Side-chain replacements in an antibody Fv modelled against an ASCH domain-containing protein

The starting design is an antibody Fv modelled with both its heavy chain (HC) and light chain (LC) against an ASCH domain-containing protein from Bacillota. All structures here are computed, and every outcome reflects a prediction rather than a measured affinity.

Target: MKEQQMWREFISAHPEYQNKTYQAWSYGVEPDELARLTIENIKTATASAFEEYALENEALPEEGELNIILDANEEAVCITKTIKVTVIPFIEVSNEHAYKEGEGDRSLHYWRAVHKDFFNQSYTKKGLTFHEHIPVVCEEFEVIYK

Starting design: VH: EVQLVQSGAEVKKPGASVKVSCKASGYDFTLRIVYWVRQAPGQGLEWIGEILPEEGDTNFNEKFKSRATLTVDTSTSTAYLELSSLRSEDTAVYYCARRGVDDYWGQGTLVTVSS VL: DIQMTQSPSSLSASVGDRVTITCKASQNVDFGVAWFQQKPGKAPKGLIYSARLLLSGVPSRFSGSGSGTDFTLTISSLQPEDFATYYCQQFLSDTWTFGQGTKVEIK

A model of the two together, with the target as the first chain:
Amino acid sequence: MKEQQMWREFISAHPEYQNKTYQAWSYGVEPDELARLTIENIKTATASAFEEYALENEALPEEGELNIILDANEEAVCITKTIKVTVIPFIEVSNEHAYKEGEGDRSLHYWRAVHKDFFNQSYTKKGLTFHEHIPVVCEEFEVIYK
Amino acid sequence: EVQLVQSGAEVKKPGASVKVSCKASGYDFTLRIVYWVRQAPGQGLEWIGEILPEEGDTNFNEKFKSRATLTVDTSTSTAYLELSSLRSEDTAVYYCARRGVDDYWGQGTLVTVSS
Amino acid sequence: DIQMTQSPSSLSASVGDRVTITCKASQNVDFGVAWFQQKPGKAPKGLIYSARLLLSGVPSRFSGSGSGTDFTLTISSLQPEDFATYYCQQFLSDTWTFGQGTKVEIK
């Protein structure tokens, strides 16, 4: 099913959303596994680097935004609604957020190791320097259609 | 409501030490860095260092590293700055702060060092 | 240490004016600049984090821009409560440094 078809089905079942917009995208790493974790309500949060939004001159995610999650074949898996957006330094990301990301053993230790490596690589490619005080955009979301 | 409440003003002689307290309330103290900054009379701001209460990890301005000690007491949600071997140029208002997208500062503690 | 140099050191302005304060780092600090407001006898108050992120509760007339070595704080329409001293601060390096301050006075 493509995202446009899922959207039509969704607004047919939920007409209150017919005038809303959405973004469609797949997870950058392990798109099938992270999509599965999302539809199973194991992954209910995600994190991104604020400075990458600044480099691209992009708006931050906002509460109430709708996203269609795609799998590795770009097929629609579910629709999520952003519930909460918080921007905090990397070092201050909580164990609760790490648990909600649903990755690995769901510990803060695992989350920090994986995300430190991930952000360091992406920053280096963009000519930026990773450090533990970079602002991280923490989003919480819920599945509203699948 | 987030609050940072600091200890009262101190008068010290050169060579003494001072210990400034910063009691936090309204948030999970263990999860947020406490920053320490000072301001000498008529001067700008100067960063002293920071401490993450969860693990006790510290980072210091090199200028203060040999004389400053940052500690926390998580049972009372209180951060401490101790500055030793005081000199007259250490006369300043000392601030604790919690930084991020929410910004909270203590009211400041005047430390006067005079002979 | 990375030096942060503000311009101007002081300025006089009227309510309603657009005010622009600049901050230059002695070397690249990426987006690692914060801006603070301080009124006499009061603790500083944060305005901007990472050059462009407006802090919670800060009026939208405040904005930040820049990256690398050149940074700007803008007040689009100065209000009576905005007469204060403004500081920039870099936090990319291990030793964080503040600019010398810019005093904004009523004309």

Numbering is sequential along each chain, and residues without an HC or LC prefix belong to the target. HC R32 and HC I33 meet the helix carrying I91 and E92, while HC E54 and HC E55 form salt bridges with R112. LC F31, LC S50, LC R52 and LC L53 cover the helix running from F50 to L55. LC D30, LC F91 and LC W96 follow the loop from L128 to H133. This design is the initial lead.

The mutant HC R32K/LC S50Y gives a large predicted loss, with no reliable binding pose. In the lead, HC R32 in CDR-H1 forms a salt bridge with E92, and LC S50 in CDR-L2 rests against F50 and P135. Lysine keeps the charge but changes its geometry, and tyrosine may crowd the serine's site; either could be responsible.

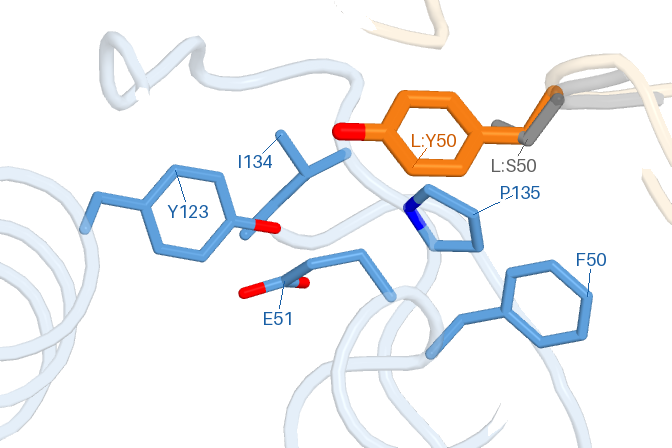
LC S50Y beside F50, E51 and P135, with the old side chain gray, the new one orange and target residues blue. Each close-up shows one of several predicted models, with close polar atoms joined by dashes; the text goes by what most predictions agree on, which may be fewer bonds.

HC V101F/LC F31D is a far poorer predicted binder and cannot be placed with confidence. HC V101 in CDR-H3 lies against V87, and LC F31 in CDR-L1 covers E51, A54, L55 and L128. Aspartate plausibly suits this largely nonpolar patch badly, especially beside an acid, though the added HC bulk may also matter.

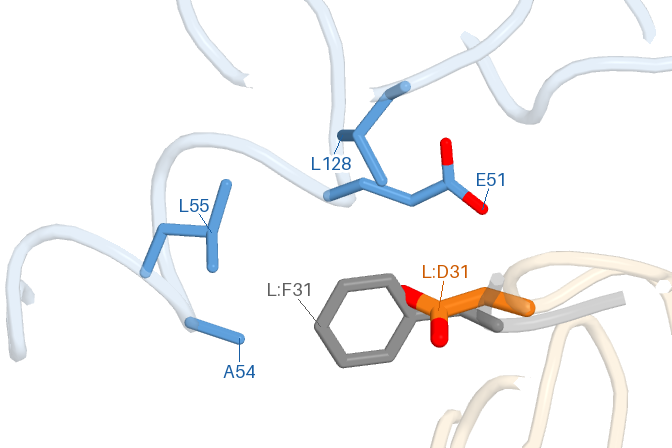
LC F31D with E51, A54, L55 and L128.

With HC L52I/LC F31T, predicted binding is sharply reduced and the pose is uncertain. Isoleucine shifts the branching of a CDR-H2 side chain that touches I91. Threonine is probably too short to span the patch under the LC F31 ring.

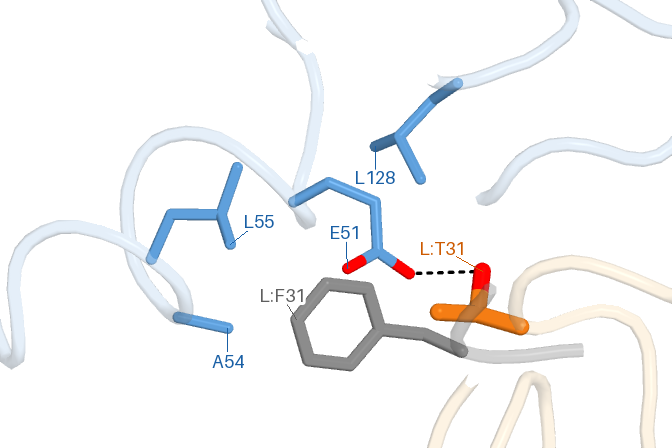
LC F31T with E51, A54, L55 and L128.

HC R32I/LC S50G is computed to be strongly unfavorable, again without a dependable pose. Isoleucine cannot form the salt bridge to E92, and glycine leaves no side chain to meet F50 and P135.

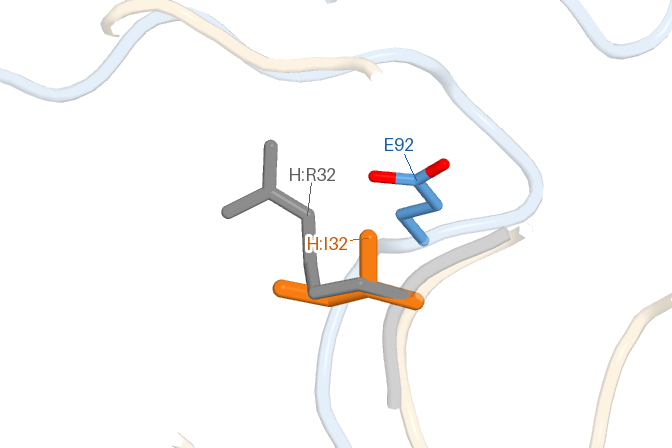
HC R32I near E92, overlaid on the lead's pose.

LC D30F/F31L is expected to hurt greatly, and its placement is unresolved. In the lead, LC D30 lies against L128 and hydrogen-bonds to the T129 backbone, a bond no phenylalanine side chain can make. Leucine keeps the neighboring position hydrophobic but lacks the ring's broad face.

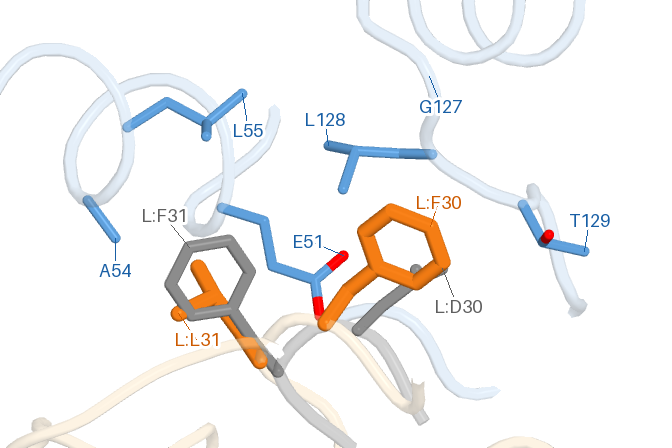
LC D30F/F31L near E51, A54, L55, L128 and T129, overlaid on the lead's pose.

HC L31D/I33L brings a predicted gain and becomes the current lead. HC D31 only grazes E92 and S94, as the leucine did. HC L33 retains the isoleucine's packing on I91 and E92 and its backbone hydrogen bond to E92. These unchanged contacts do not explain the gain.

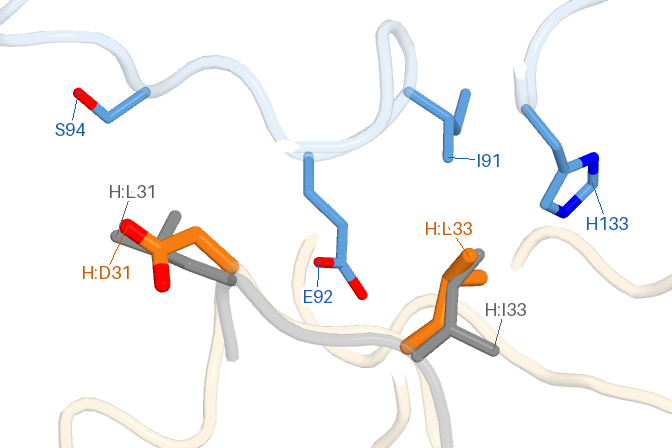
HC L31D/I33L with I91, E92, S94 and H133.

For LC D30L/S50K, the predicted loss is large and no convincing pose emerges. Leucine gives up the side-chain polarity suited to the T129 backbone, while lysine brings a long, charged chain to the nonpolar F50 and P135.

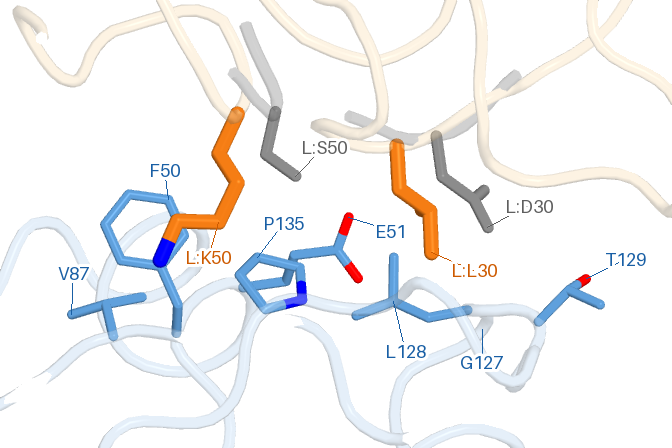
LC D30L/S50K near F50, L128, T129 and P135, overlaid on the lead's pose.

HC L33Y/LC D30I is a much poorer predicted binder, with no trustworthy pose. Tyrosine enlarges the side chain facing I91 and E92, and isoleucine again makes LC position 30 nonpolar, probably at the cost of the bond to T129.

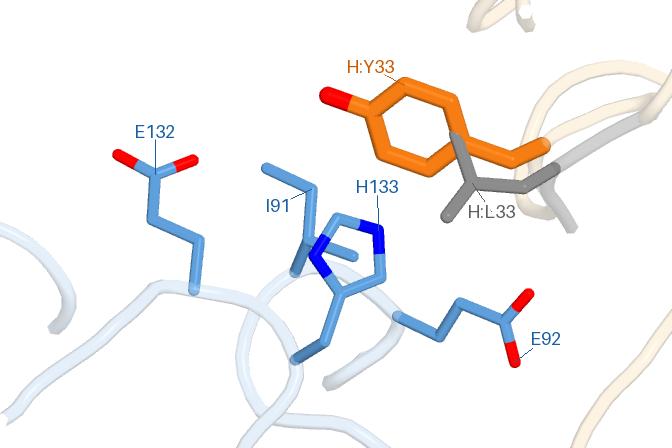
HC L33Y near I91, E92 and H133, overlaid on the lead's pose.

HC L33Y/LC L92R is computed to be unfavorable, though less severely. HC Y33 touches I91 and H133 but loses both the packing and the backbone bond with E92. In CDR-L3, LC R92 packs against and hydrogen-bonds to T129, which the leucine scarcely reached. The lost hold on E92 is the likelier cause.

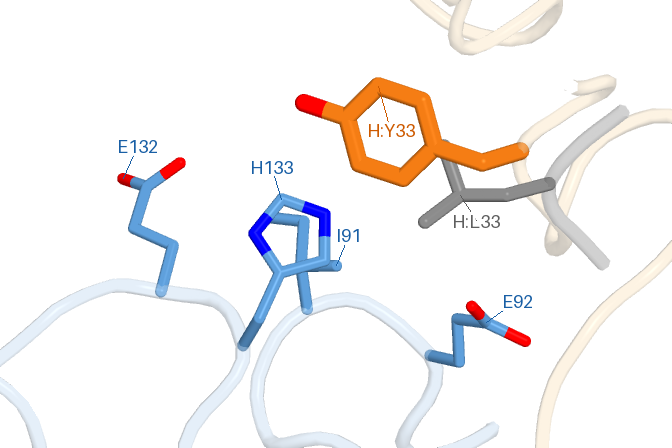
HC L33Y with I91, E92, E132 and H133.

Predicted binding is improved by LC G32N/L92F, which is carried forward as the current lead. The glycine in CDR-L1 hardly met E51, whereas LC N32 hydrogen-bonds to H131, and LC F92 settles against T129. LC F31 also gains a backbone bond to E51, and LC Y49 and LC R52 gain packing on V87 and F50, respectively. Both replacements appear to fill underused positions, so neither takes sole credit.

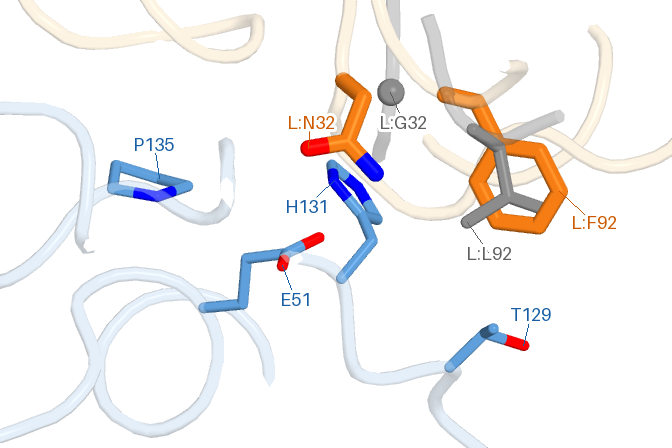
LC G32N/L92F with E51, T129, H131 and P135.

HC L33Y/LC F31N incurs a large predicted loss and has no confident placement. The tyrosine may again disturb the contact with E92, while the small, polar asparagine is a poor substitute for a ring lying across E51, A54 and L55.

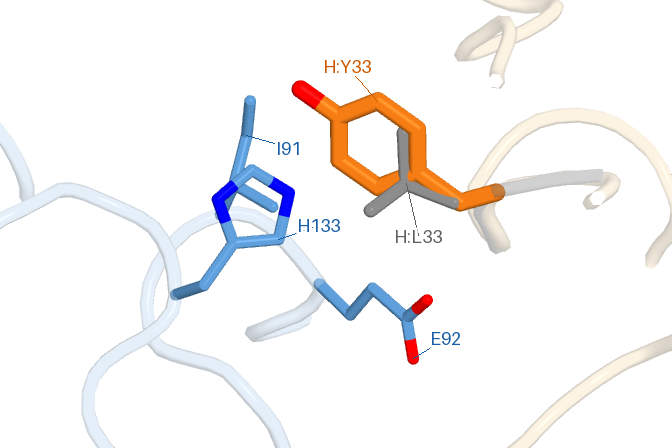
HC L33Y near I91, E92 and H133, overlaid on the lead's pose.

With HC V101E/LC N32S, predicted binding is essentially unchanged, and the current lead stands. LC S32 preserves the hydrogen bond to H131, suggesting that either small polar residue can serve. HC E101 trades packing on V87 for packing on T86 and a backbone-to-backbone bond with V87. Elsewhere, HC E54 gains a bond to N95 and LC R52 loses one to N57.

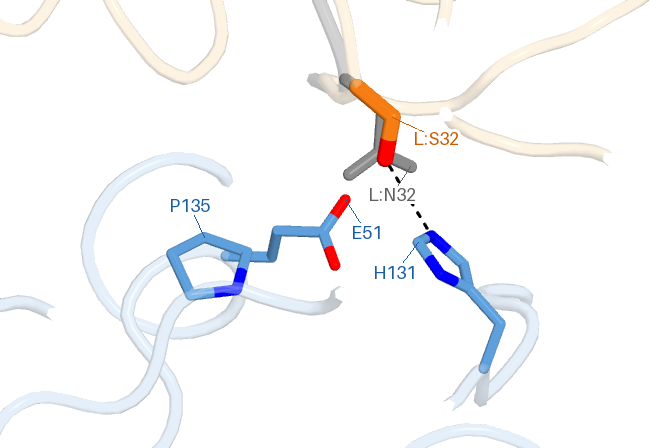
LC N32S with E51, H131 and P135.

LC N32Y/W96H is expected to hurt. LC Y32 packs on H131 and I134 and bonds to the T129 backbone, but the hydrogen bond to H131 disappears, as does the LC F31 backbone bond to E51. LC H96 in CDR-L3 only brushes H133, against which the tryptophan packed. New contacts elsewhere, including HC L33 on H133, apparently do not compensate.

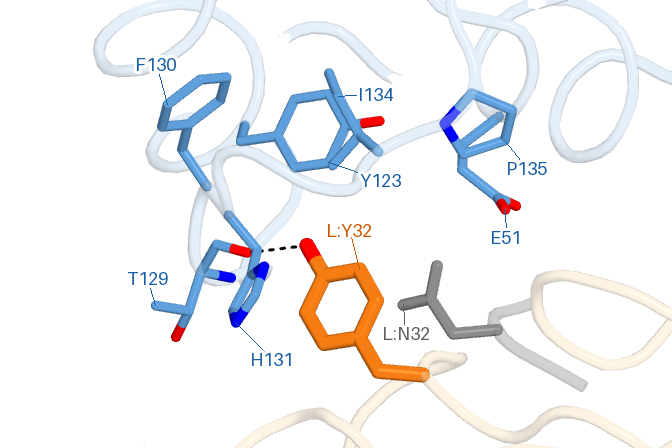
LC N32Y with E51, T129, H131 and I134.

LC F31R/L53A greatly reduces predicted binding. LC R31 forms a salt bridge with E51 and still reaches L55, but loses A54 and the backbone bond to E51. In CDR-L2, LC A53 keeps F50 but no longer reaches V87, and the HC E54 salt bridge to R112 also goes. The new charge pair seems insufficient to offset these losses.

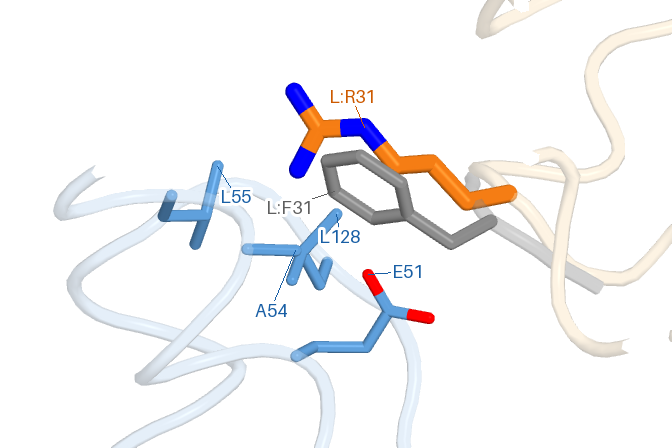
LC F31R with E51, A54, L55 and L128.

HC R99M/LC W96F is a better predicted binder and becomes the current lead. HC R99 in CDR-H3 only skimmed E92, and methionine makes no lasting target contact. LC F96 packs on H133 as tryptophan did. HC E54 gains a bond to N95, while LC S50 loses P135 and LC R52 its bond to N57. These shifts offer no clear explanation for the gain.

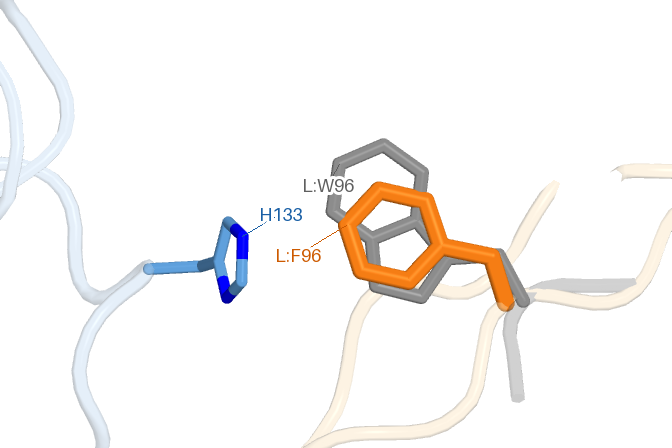
LC W96F beside H133.

This mutant is the best design overall and a far better predicted binder than the start, with a confidently modelled interface. It carries HC L31D/I33L/R99M and LC G32N/L92F/W96F.

Final design: VH: EVQLVQSGAEVKKPGASVKVSCKASGYDFTDRLVYWVRQAPGQGLEWIGEILPEEGDTNFNEKFKSRATLTVDTSTSTAYLELSSLRSEDTAVYYCARMGVDDYWGQGTLVTVSS VL: DIQMTQSPSSLSASVGDRVTITCKASQNVDFNVAWFQQKPGKAPKGLIYSARLLLSGVPSRFSGSGSGTDFTLTISSLQPEDFATYYCQQFFSDTFTFGQGTKVEIK

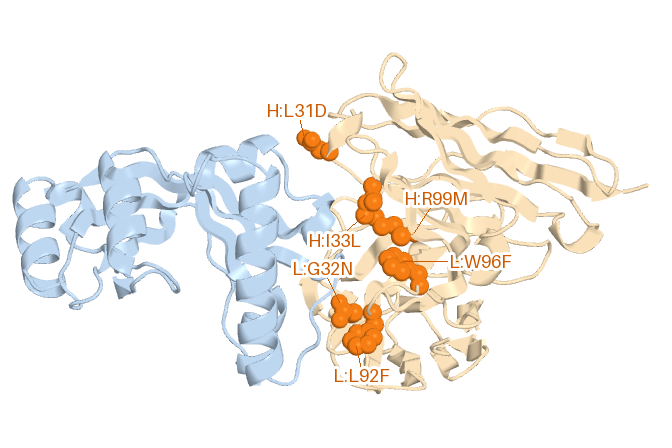
The final complex, with the target pale blue, the binder pale orange and side chains that differ from the start as orange spheres.

Because every mutant pairs two replacements, the preferences of individual positions remain inferences. On the helix from F50 to L55, the predictions favor phenylalanine at LC 31, serine at LC 50 and a hydrophobic LC 53 long enough to reach V87. At I91 and E92, they favor arginine at HC 32 for the salt bridge and an aliphatic HC 33 that preserves the backbone bond. Along the loop from L128 to H133, they favor aspartate at LC 30, a small hydrogen-bonding residue at LC 32, and phenylalanines at LC 92 and LC 96 against T129 and H133.

The replacements to avoid are those that repeatedly accompany predicted losses: nonaromatic residues at LC 31, hydrophobic ones at LC 30, tyrosine at HC 33, and the departures tried from HC R32 and LC S50. On this target, the predictions favor keeping those contacts intact while adding packing and hydrogen bonds at positions that only just reach the surface.